The target was the DUF1828 domain-containing protein from Lactobacillus amylovorus.

Target sequence: MKDNVINAVFDFTHRINDDGNYRVSFEFRADTKDIDISIATKQYRSVIDILIENHKVSAYMHGQGVVNGQQIASLIWLLNEVDLFVNKVDQMLDKEKR

Starting binder sequence: MDEFERFLEELRKLVDPELVELVLAFIEAGVFSEDPEERRRLRQEGFERFAERLEDYLLDKIDRGKPKEVARILSLLFRITLSAPRRRRR

Predicted starting complex, target first:
């Protein structure tokens, strides 16, 4: 795993945490160099899991049940942040294959 | 039918075609640009149009007492958006 991917993960999780609406964590497995990022609401409802493994990035969105008006802007913001992050990491991983 | 197409078809059943077109414009924004900075700028512009219209649309549905439909639309949007880059790059 290149240092630039790990730095991107730190920047991303810090940005999500600074927003204040989500609990975010990641786990780095030193032996495989896999990264698993988990994003949940303050009430511990998981929203998104992001996995970086085998030179690929993938993401899974969990079902949300019911959403109130205060959450809408925040979830739309999260959608953009995750999209930017996944695309950035995917490009970094493609460069590593070259 | 892959996951992207399946989720997109479900979204088409729930929202106006105009909003679906904005979603597609966002996920394809900058895909063909060779310049990373231009790609990021185009994608951000696409997101701004999409996000503003989506927020107003969903807030109206909340006001009309449809919070479960809003939750489903958001779930589909996340799944469509997160599936698209890997699908198109493959």
């Amino acid at each position: 795993m290149k240092d630039n991917v790990i730095n991107a993960v730190f920047d991303f999780t810090h940005r999500i945490n600074d927003d204040g609406n989500y609990r975010v964590s990641f786990e780095f497995r030193a032996d495989t160099k896999d990264i698993d990022i988990s994003i949940a609401t303050k009430q511990y409802r998981s929203v998104i899991d992001i996995l970086i493994e085998n030179h690929k990035v993938s993401a899974y969105m969990h079902g949300q049940g019911v959403v109130n008006g205060q959450q809408i802007a925040s979830l739309i913001w999260l959608l953009n942040e995750v999209d930017l992050f996944v695309n950035k990491v995917d490009q970094m991983l493609d460069k590593e294959k070259r | 039918m892959d996951e992207f197409e399946r989720f997109l078809e479900e979204l088409r059943k729930l929202v106006d075609p105009e909003l679906v077109e904005l979603v597609l414009a966002f996920i394809e924004a900058g895909v063909f640009s060779e310049d990373p900075e231009e790609r990021r700028r185009l994608r951000q512009e696409g997101f701004e149009r999409f996000a503003e219209r989506l927020e107003d649309y969903l807030l109206d549905k909340i006001d009309r007492g449809k919070p479960k439909e809003v939750a489903r639309i958001l779930s589909l949007l996340f799944r469509i958006t997160l599936s698209a880059p890997r699908r198109r790059r493959r």

All structures and binding outcomes below were computed from models of the complex, not measured.

## Mutant 1

I62E+S75A gave far lower predicted affinity than the starting design and was dropped. Ile62, in binder helix 3, had rested against target Asn68, Gly69 and Ile72, while Ser75 in helix 4 only grazed the target. The mutant could not be placed reliably. A charge beside hydrophobic Ile72 was a plausible cause, though the edits were not separated.

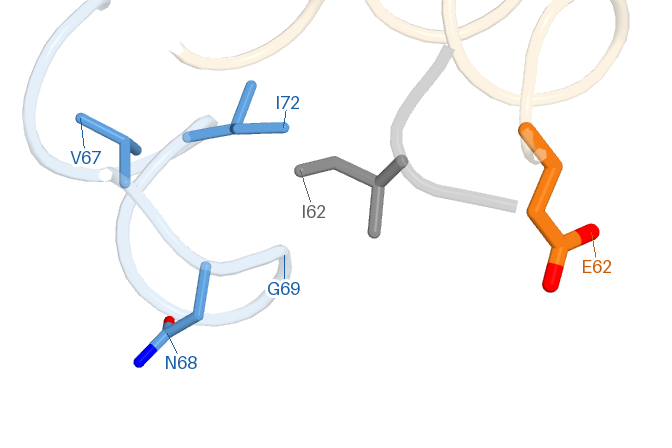
I62E overlaid on the earlier pose near target Asn68, Gly69 and Ile72, with the old side chain gray, the new one orange and target residues blue. Throughout, dashed lines are the polar contacts of just the one model drawn; some don't hold up in repeat predictions, and the text doesn't count them.

## Mutant 2

P67G+T81A was expected to reduce affinity sharply, so the starting design stayed. In binder helix 4, Pro67 had touched target Val66, and Thr81 had met target Leu79 and Asp83. Both edits removed contact surface, and no dependable binding arrangement emerged to show which mattered.

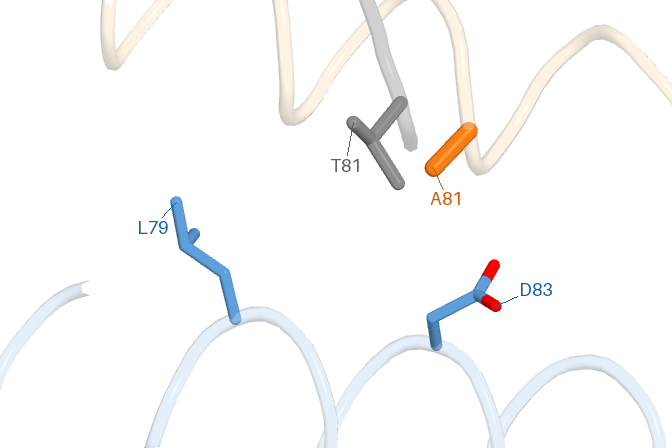
T81A with target Leu79 and Asp83.

## Mutant 3

With R39H+I62E, predicted affinity fell far below that of the starting design, which was retained. Arg39 in binder helix 3 had hydrogen-bonded to target Gln91, and the mutant's placement was uncertain. Two similar results sharing I62E suggested that the patch around target Ile72 tolerated a carboxylate poorly.

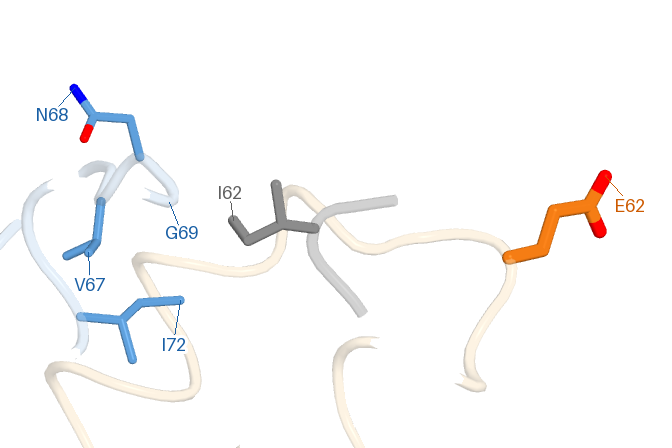
I62E superimposed on the earlier pose beside target Val67, Asn68, Gly69 and Ile72.

## Mutant 4

R39K+L82A had higher predicted affinity and became the best design so far. Binder Lys39 lost the hydrogen bond to target Gln91. In helix 4, Ala82 kept leucine's contact with target Ala59 but no longer reached Val82. Binder Glu55 and Arg79 newly met target Ile76 and Tyr60, respectively. The smaller residue may have let the helix settle against the target strand, although neither edit was tested alone.

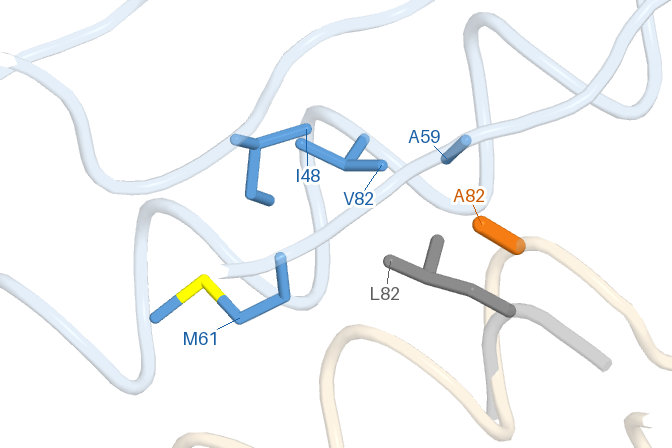
L82A among target Ile48, Ala59, Met61 and Val82.

## Mutant 5

F26W was expected to enhance affinity and was carried forward. In binder helix 2, phenylalanine had touched only target Asp83. Tryptophan also reached Leu79 and hydrogen-bonded to Asp83, its large ring and NH donor apparently suiting this boundary between nonpolar and acidic surface. Binder Gln44 and Thr81 gained hydrogen bonds to target Asn80 and Asp83, respectively, and binder Phe47 replaced Phe50 against Leu79.

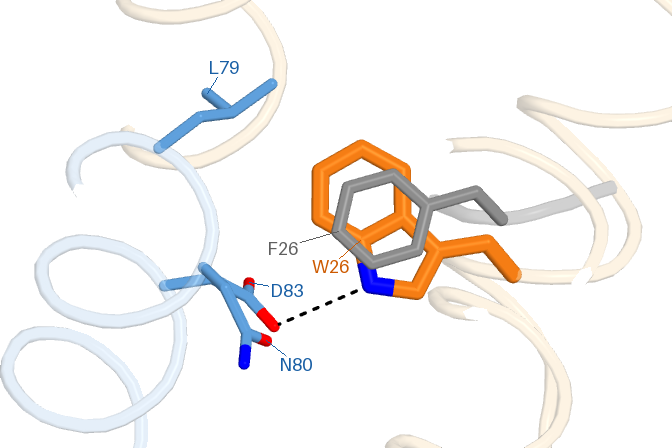
F26W beside target Leu79, Asn80 and Asp83.

## Mutant 6

F78I+R87L left predicted affinity about the same and was not kept. Phe78 in binder helix 4 had nestled among target Ile48, Met61, Leu78, Leu79 and Val82. Isoleucine lost Leu78 but added Ala59 and Tyr60, so the pocket seemed to accept another hydrophobic shape. Binder Leu87 gave up arginine's salt bridges to target Asp90 and Asp94, while binder Arg89 picked up Asp90, perhaps compensating.

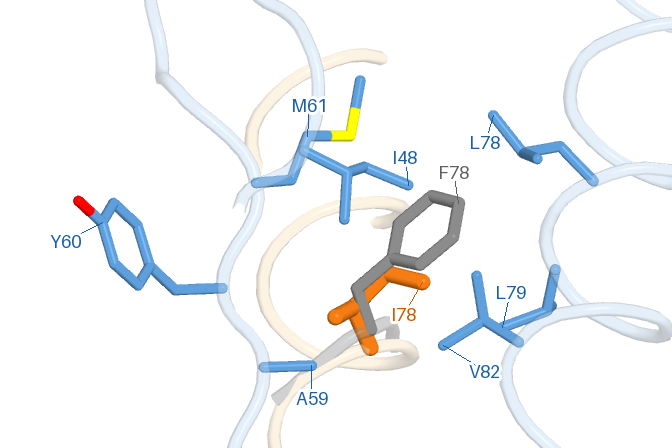
F78I surrounded by target Ile48, Ala59, Met61, Leu78, Leu79 and Val82.

## Mutant 7

Predicted affinity was essentially unchanged by P67G, and the best design so far stood. Binder Gly67 only skimmed the target loop where proline had leaned on Val66. That contact appeared dispensable, casting suspicion on T81A in mutant 2, although the background had since changed.

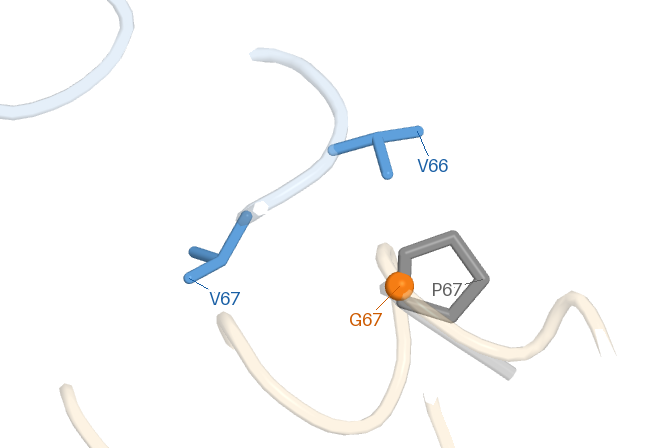
P67G next to target Val66 and Val67.

## Mutant 8

L8M+A71G raised predicted affinity, and both edits were adopted. Position 8 in binder helix 1 made no lasting target contact as either residue. Ala71 in helix 4 had brushed target Gly65 and Val67, and glycine just as lightly brushed Met61, Gln64 and Val67. These contacts did not explain the gain.

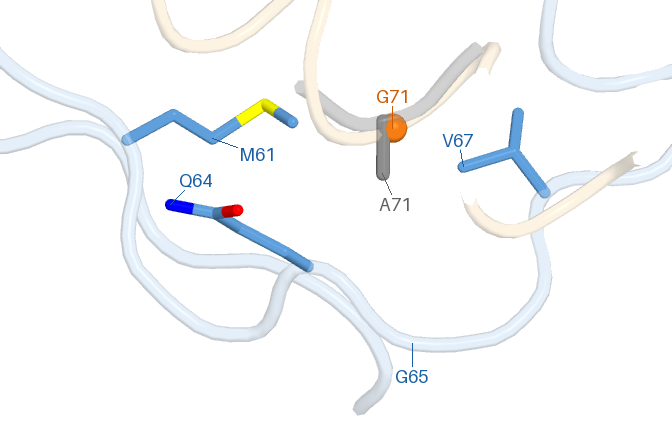
A71G near target Met61, Gln64, Gly65 and Val67.

## Mutant 9

Q44V made no appreciable difference to predicted affinity and was set aside. In binder helix 3, glutamine's hydrogen bond to target Asn80 gave way to a valine contact with Leu84, which binder Arg40 also reached. Nonpolar contact may have offset the lost polar one.

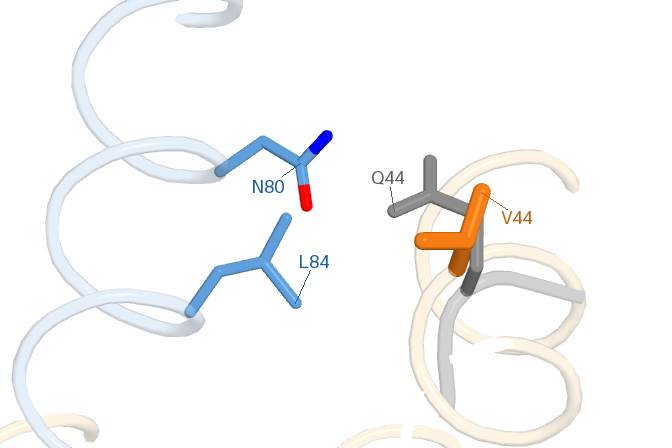
Q44V with target Asn80 and Leu84.

## Mutant 10

R43K was expected to reduce affinity and was discarded. Arg43 in binder helix 3 had both lain against target Asp83 and formed a salt bridge with it; lysine kept only the bridge. Binder Phe47, Pro67 and Ser75 also lost contact with target Leu79, Val66 and Met61, respectively. This wider loosening may have outweighed a new salt bridge from binder Arg86 to target Asp90.

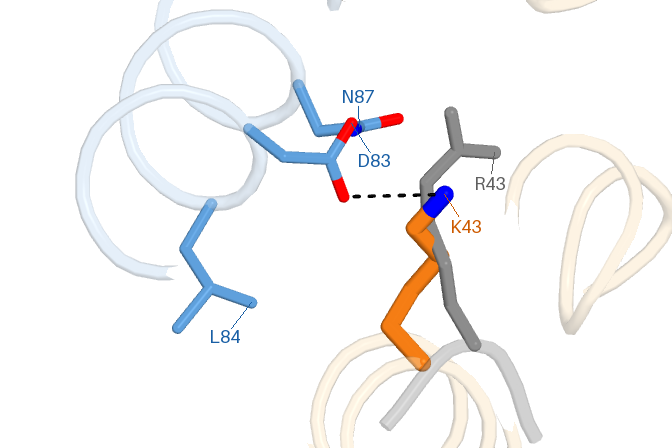
R43K near target Asp83, Leu84 and Asn87.

## Mutant 11

Predicted affinity was lower with A51V, which was not retained. Ala51 in binder helix 3 had only just reached target Ile76, whereas valine pressed against it. The added contact did not account for the decline, though a beta-branched side chain might have crowded the site or strained the helix.

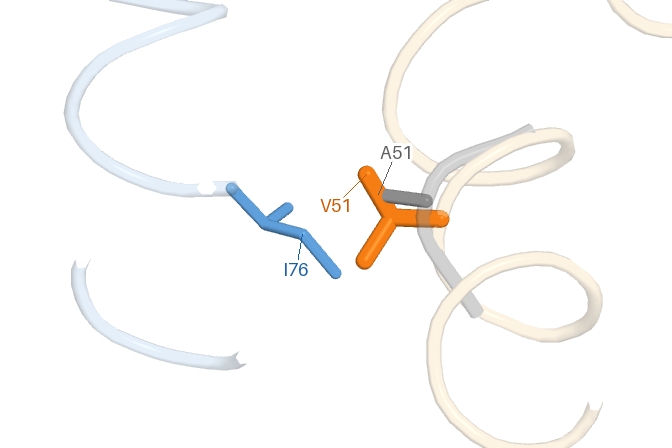
A51V facing target Ile76.

## Mutant 12

R79M yielded similar predicted affinity, leaving the best design so far in place. Methionine in binder helix 4 lay against target Tyr60 as arginine had, suggesting that a long side chain served here without a charge. Binder Ser75 lost its hydrogen bond to the backbone of target Met61, at no evident net cost.

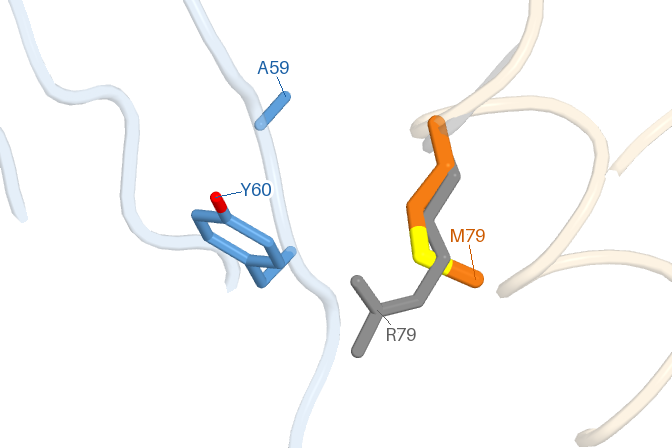
R79M alongside target Ala59 and Tyr60.

## Mutant 13

R43S was expected to leave affinity roughly level and was not adopted. Binder Ser43 scarcely reached target Asp83, and both arginine's salt bridge and one from binder Arg86 to Asp83 disappeared. New contacts from binder Pro85 to target Val86 and Asp90 may have compensated. The bridge thus seemed optional, and the decline with lysine could not simply be blamed on losing arginine.

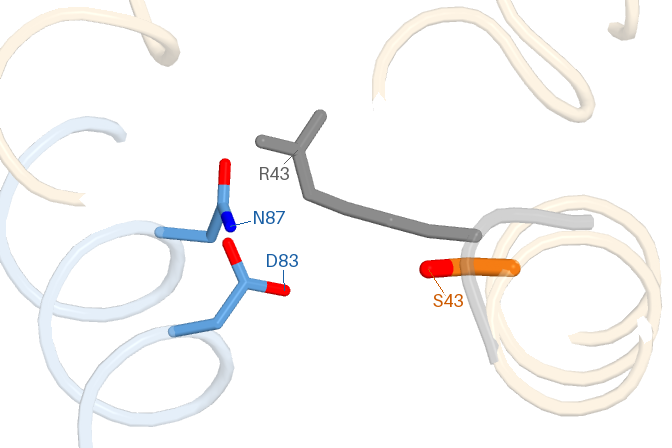
R43S with target Asp83 and Asn87.

## Mutant 14

For S75A+R87Y, predicted affinity held about steady, and neither edit was kept. Binder Ala75 could not make serine's hydrogen bond to the backbone of target Met61, but touched Met61 and Gln64. Binder Tyr87 lost the salt bridges to target Asp90 and Asp94. Alanine being tolerated here pointed further toward I62E as the problem in mutant 1.

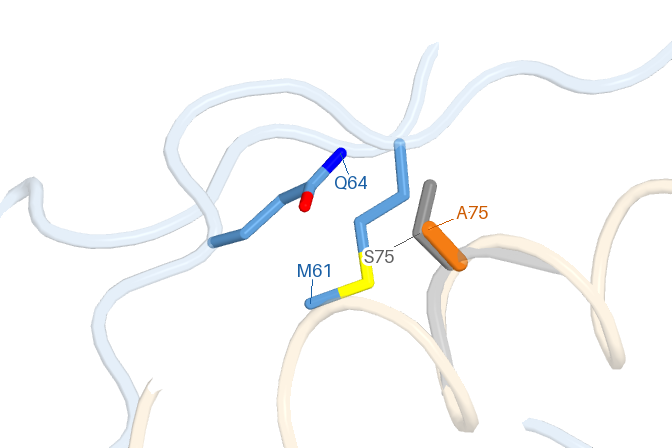
S75A beside target Met61 and Gln64.

## Mutant 15

F47L+R79F lowered predicted affinity greatly and was rejected. Phe47 in binder helix 3 had spanned target Ile76, Leu79 and Asn80, but leucine retained only Asn80. Binder Phe79 touched target Tyr60 and added Met61, while the binder shifted and its Ser75 lost hold of Met61. Lost cover over the target helix, a bulky ring at the strand, or both could have been responsible.

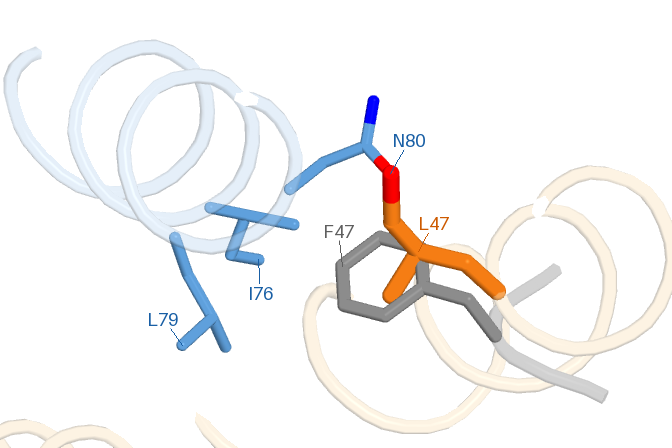
F47L against target Ile76, Leu79 and Asn80.

## Mutant 16

F47Y+R72Y was expected to reduce affinity, so the best design so far remained. Binder Tyr47 kept target Ile76 and Asn80 and hydrogen-bonded to the Ile76 backbone, but lost Leu79. In binder helix 4, Arg72 had grazed target Gln64, and tyrosine made no persistent contact. Accommodating the hydroxyl may have displaced the ring at 47, but that edit was not isolated.

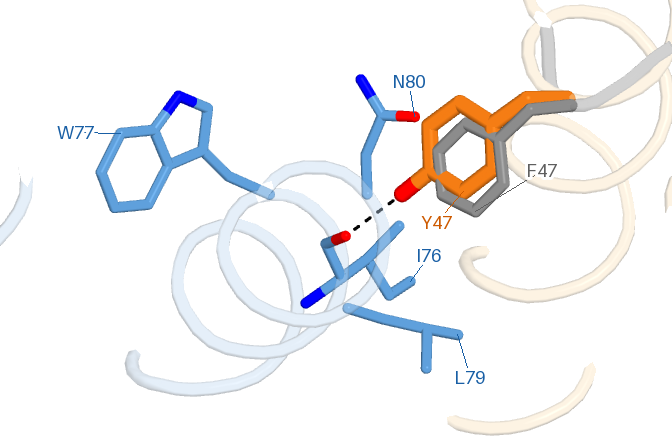
F47Y near target Ile76, Trp77, Leu79 and Asn80.

## Mutant 17

S75D+R87Q gave higher predicted affinity and was kept. Like serine, binder Asp75 touched target Met61 and hydrogen-bonded to its backbone, where a carboxylate could be a good acceptor. Binder Gln87 lost the salt bridges to target Asp90 and Asp94. Binder Leu74 and Phe78 gained target Met61 and Ala59, respectively, while binder Phe47 lost Leu79. Other replacements at 87 had accompanied no gain, hinting at Asp75 without isolating it.

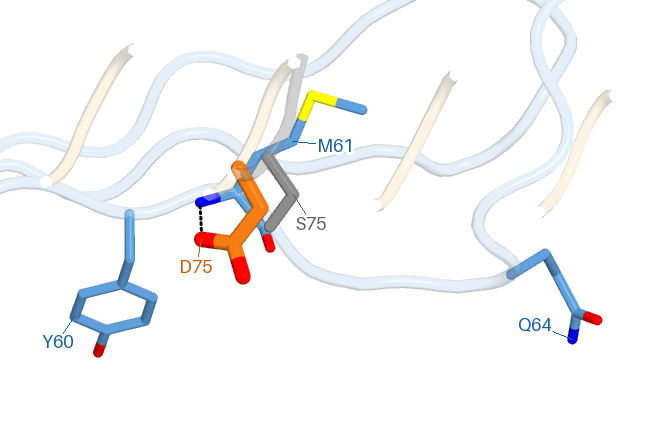
S75D with target Tyr60, Met61 and Gln64.

## What the predictions favored

Mutant 17 was the best design overall, carrying L8M+F26W+R39K+A71G+S75D+L82A+R87Q. Its interface was modelled with confidence, and its predicted affinity was far higher than the starting design's.

Final binder sequence: MDEFERFMEELRKLVDPELVELVLAWIEAGVFSEDPEEKRRLRQEGFERFAERLEDYLLDKIDRGKPKEVGRILDLLFRITASAPRQRRR

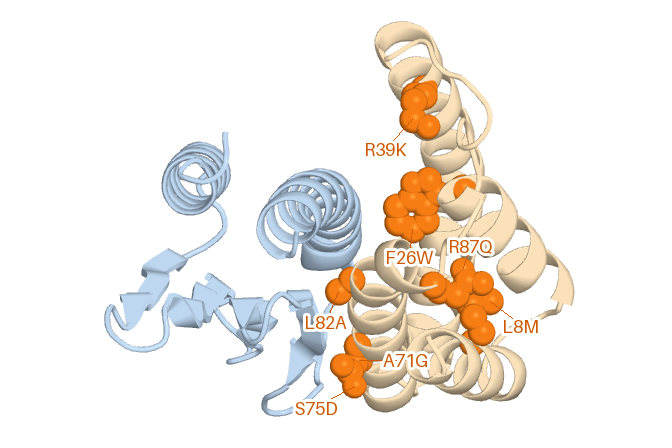
The final complex, with the target pale blue, the binder pale orange and side chains differing from the start as orange spheres.

The predictions favored a hydrophobic core from binder helices 3 and 4. Phe47, Leu54, Leu58, Leu59 and Ile62 covered the target helix around Ile72 and Ile76. Phe78 filled the pocket between that helix and the strands bearing Ile48 and Met61, flanked by Leu74 and Leu77; isoleucine also appeared acceptable at 78.

At the edges, the models favored tryptophan at binder position 26, bridging target Leu79 and Asp83, with binder Thr81 touching the same pair. Along the target strand they favored a long side chain at binder position 79 against Tyr60 and, on evidence from paired edits, a small residue at 82 and an acceptor such as aspartate at 75. The salt bridges from binder positions 43 and 87 appeared expendable.

Lysine at 43 and valine at 51 each lowered predicted affinity alone. Glutamate at 62, alanine at 81, phenylalanine at 79 and replacements of Phe47 were also best avoided, though each was seen only alongside another edit.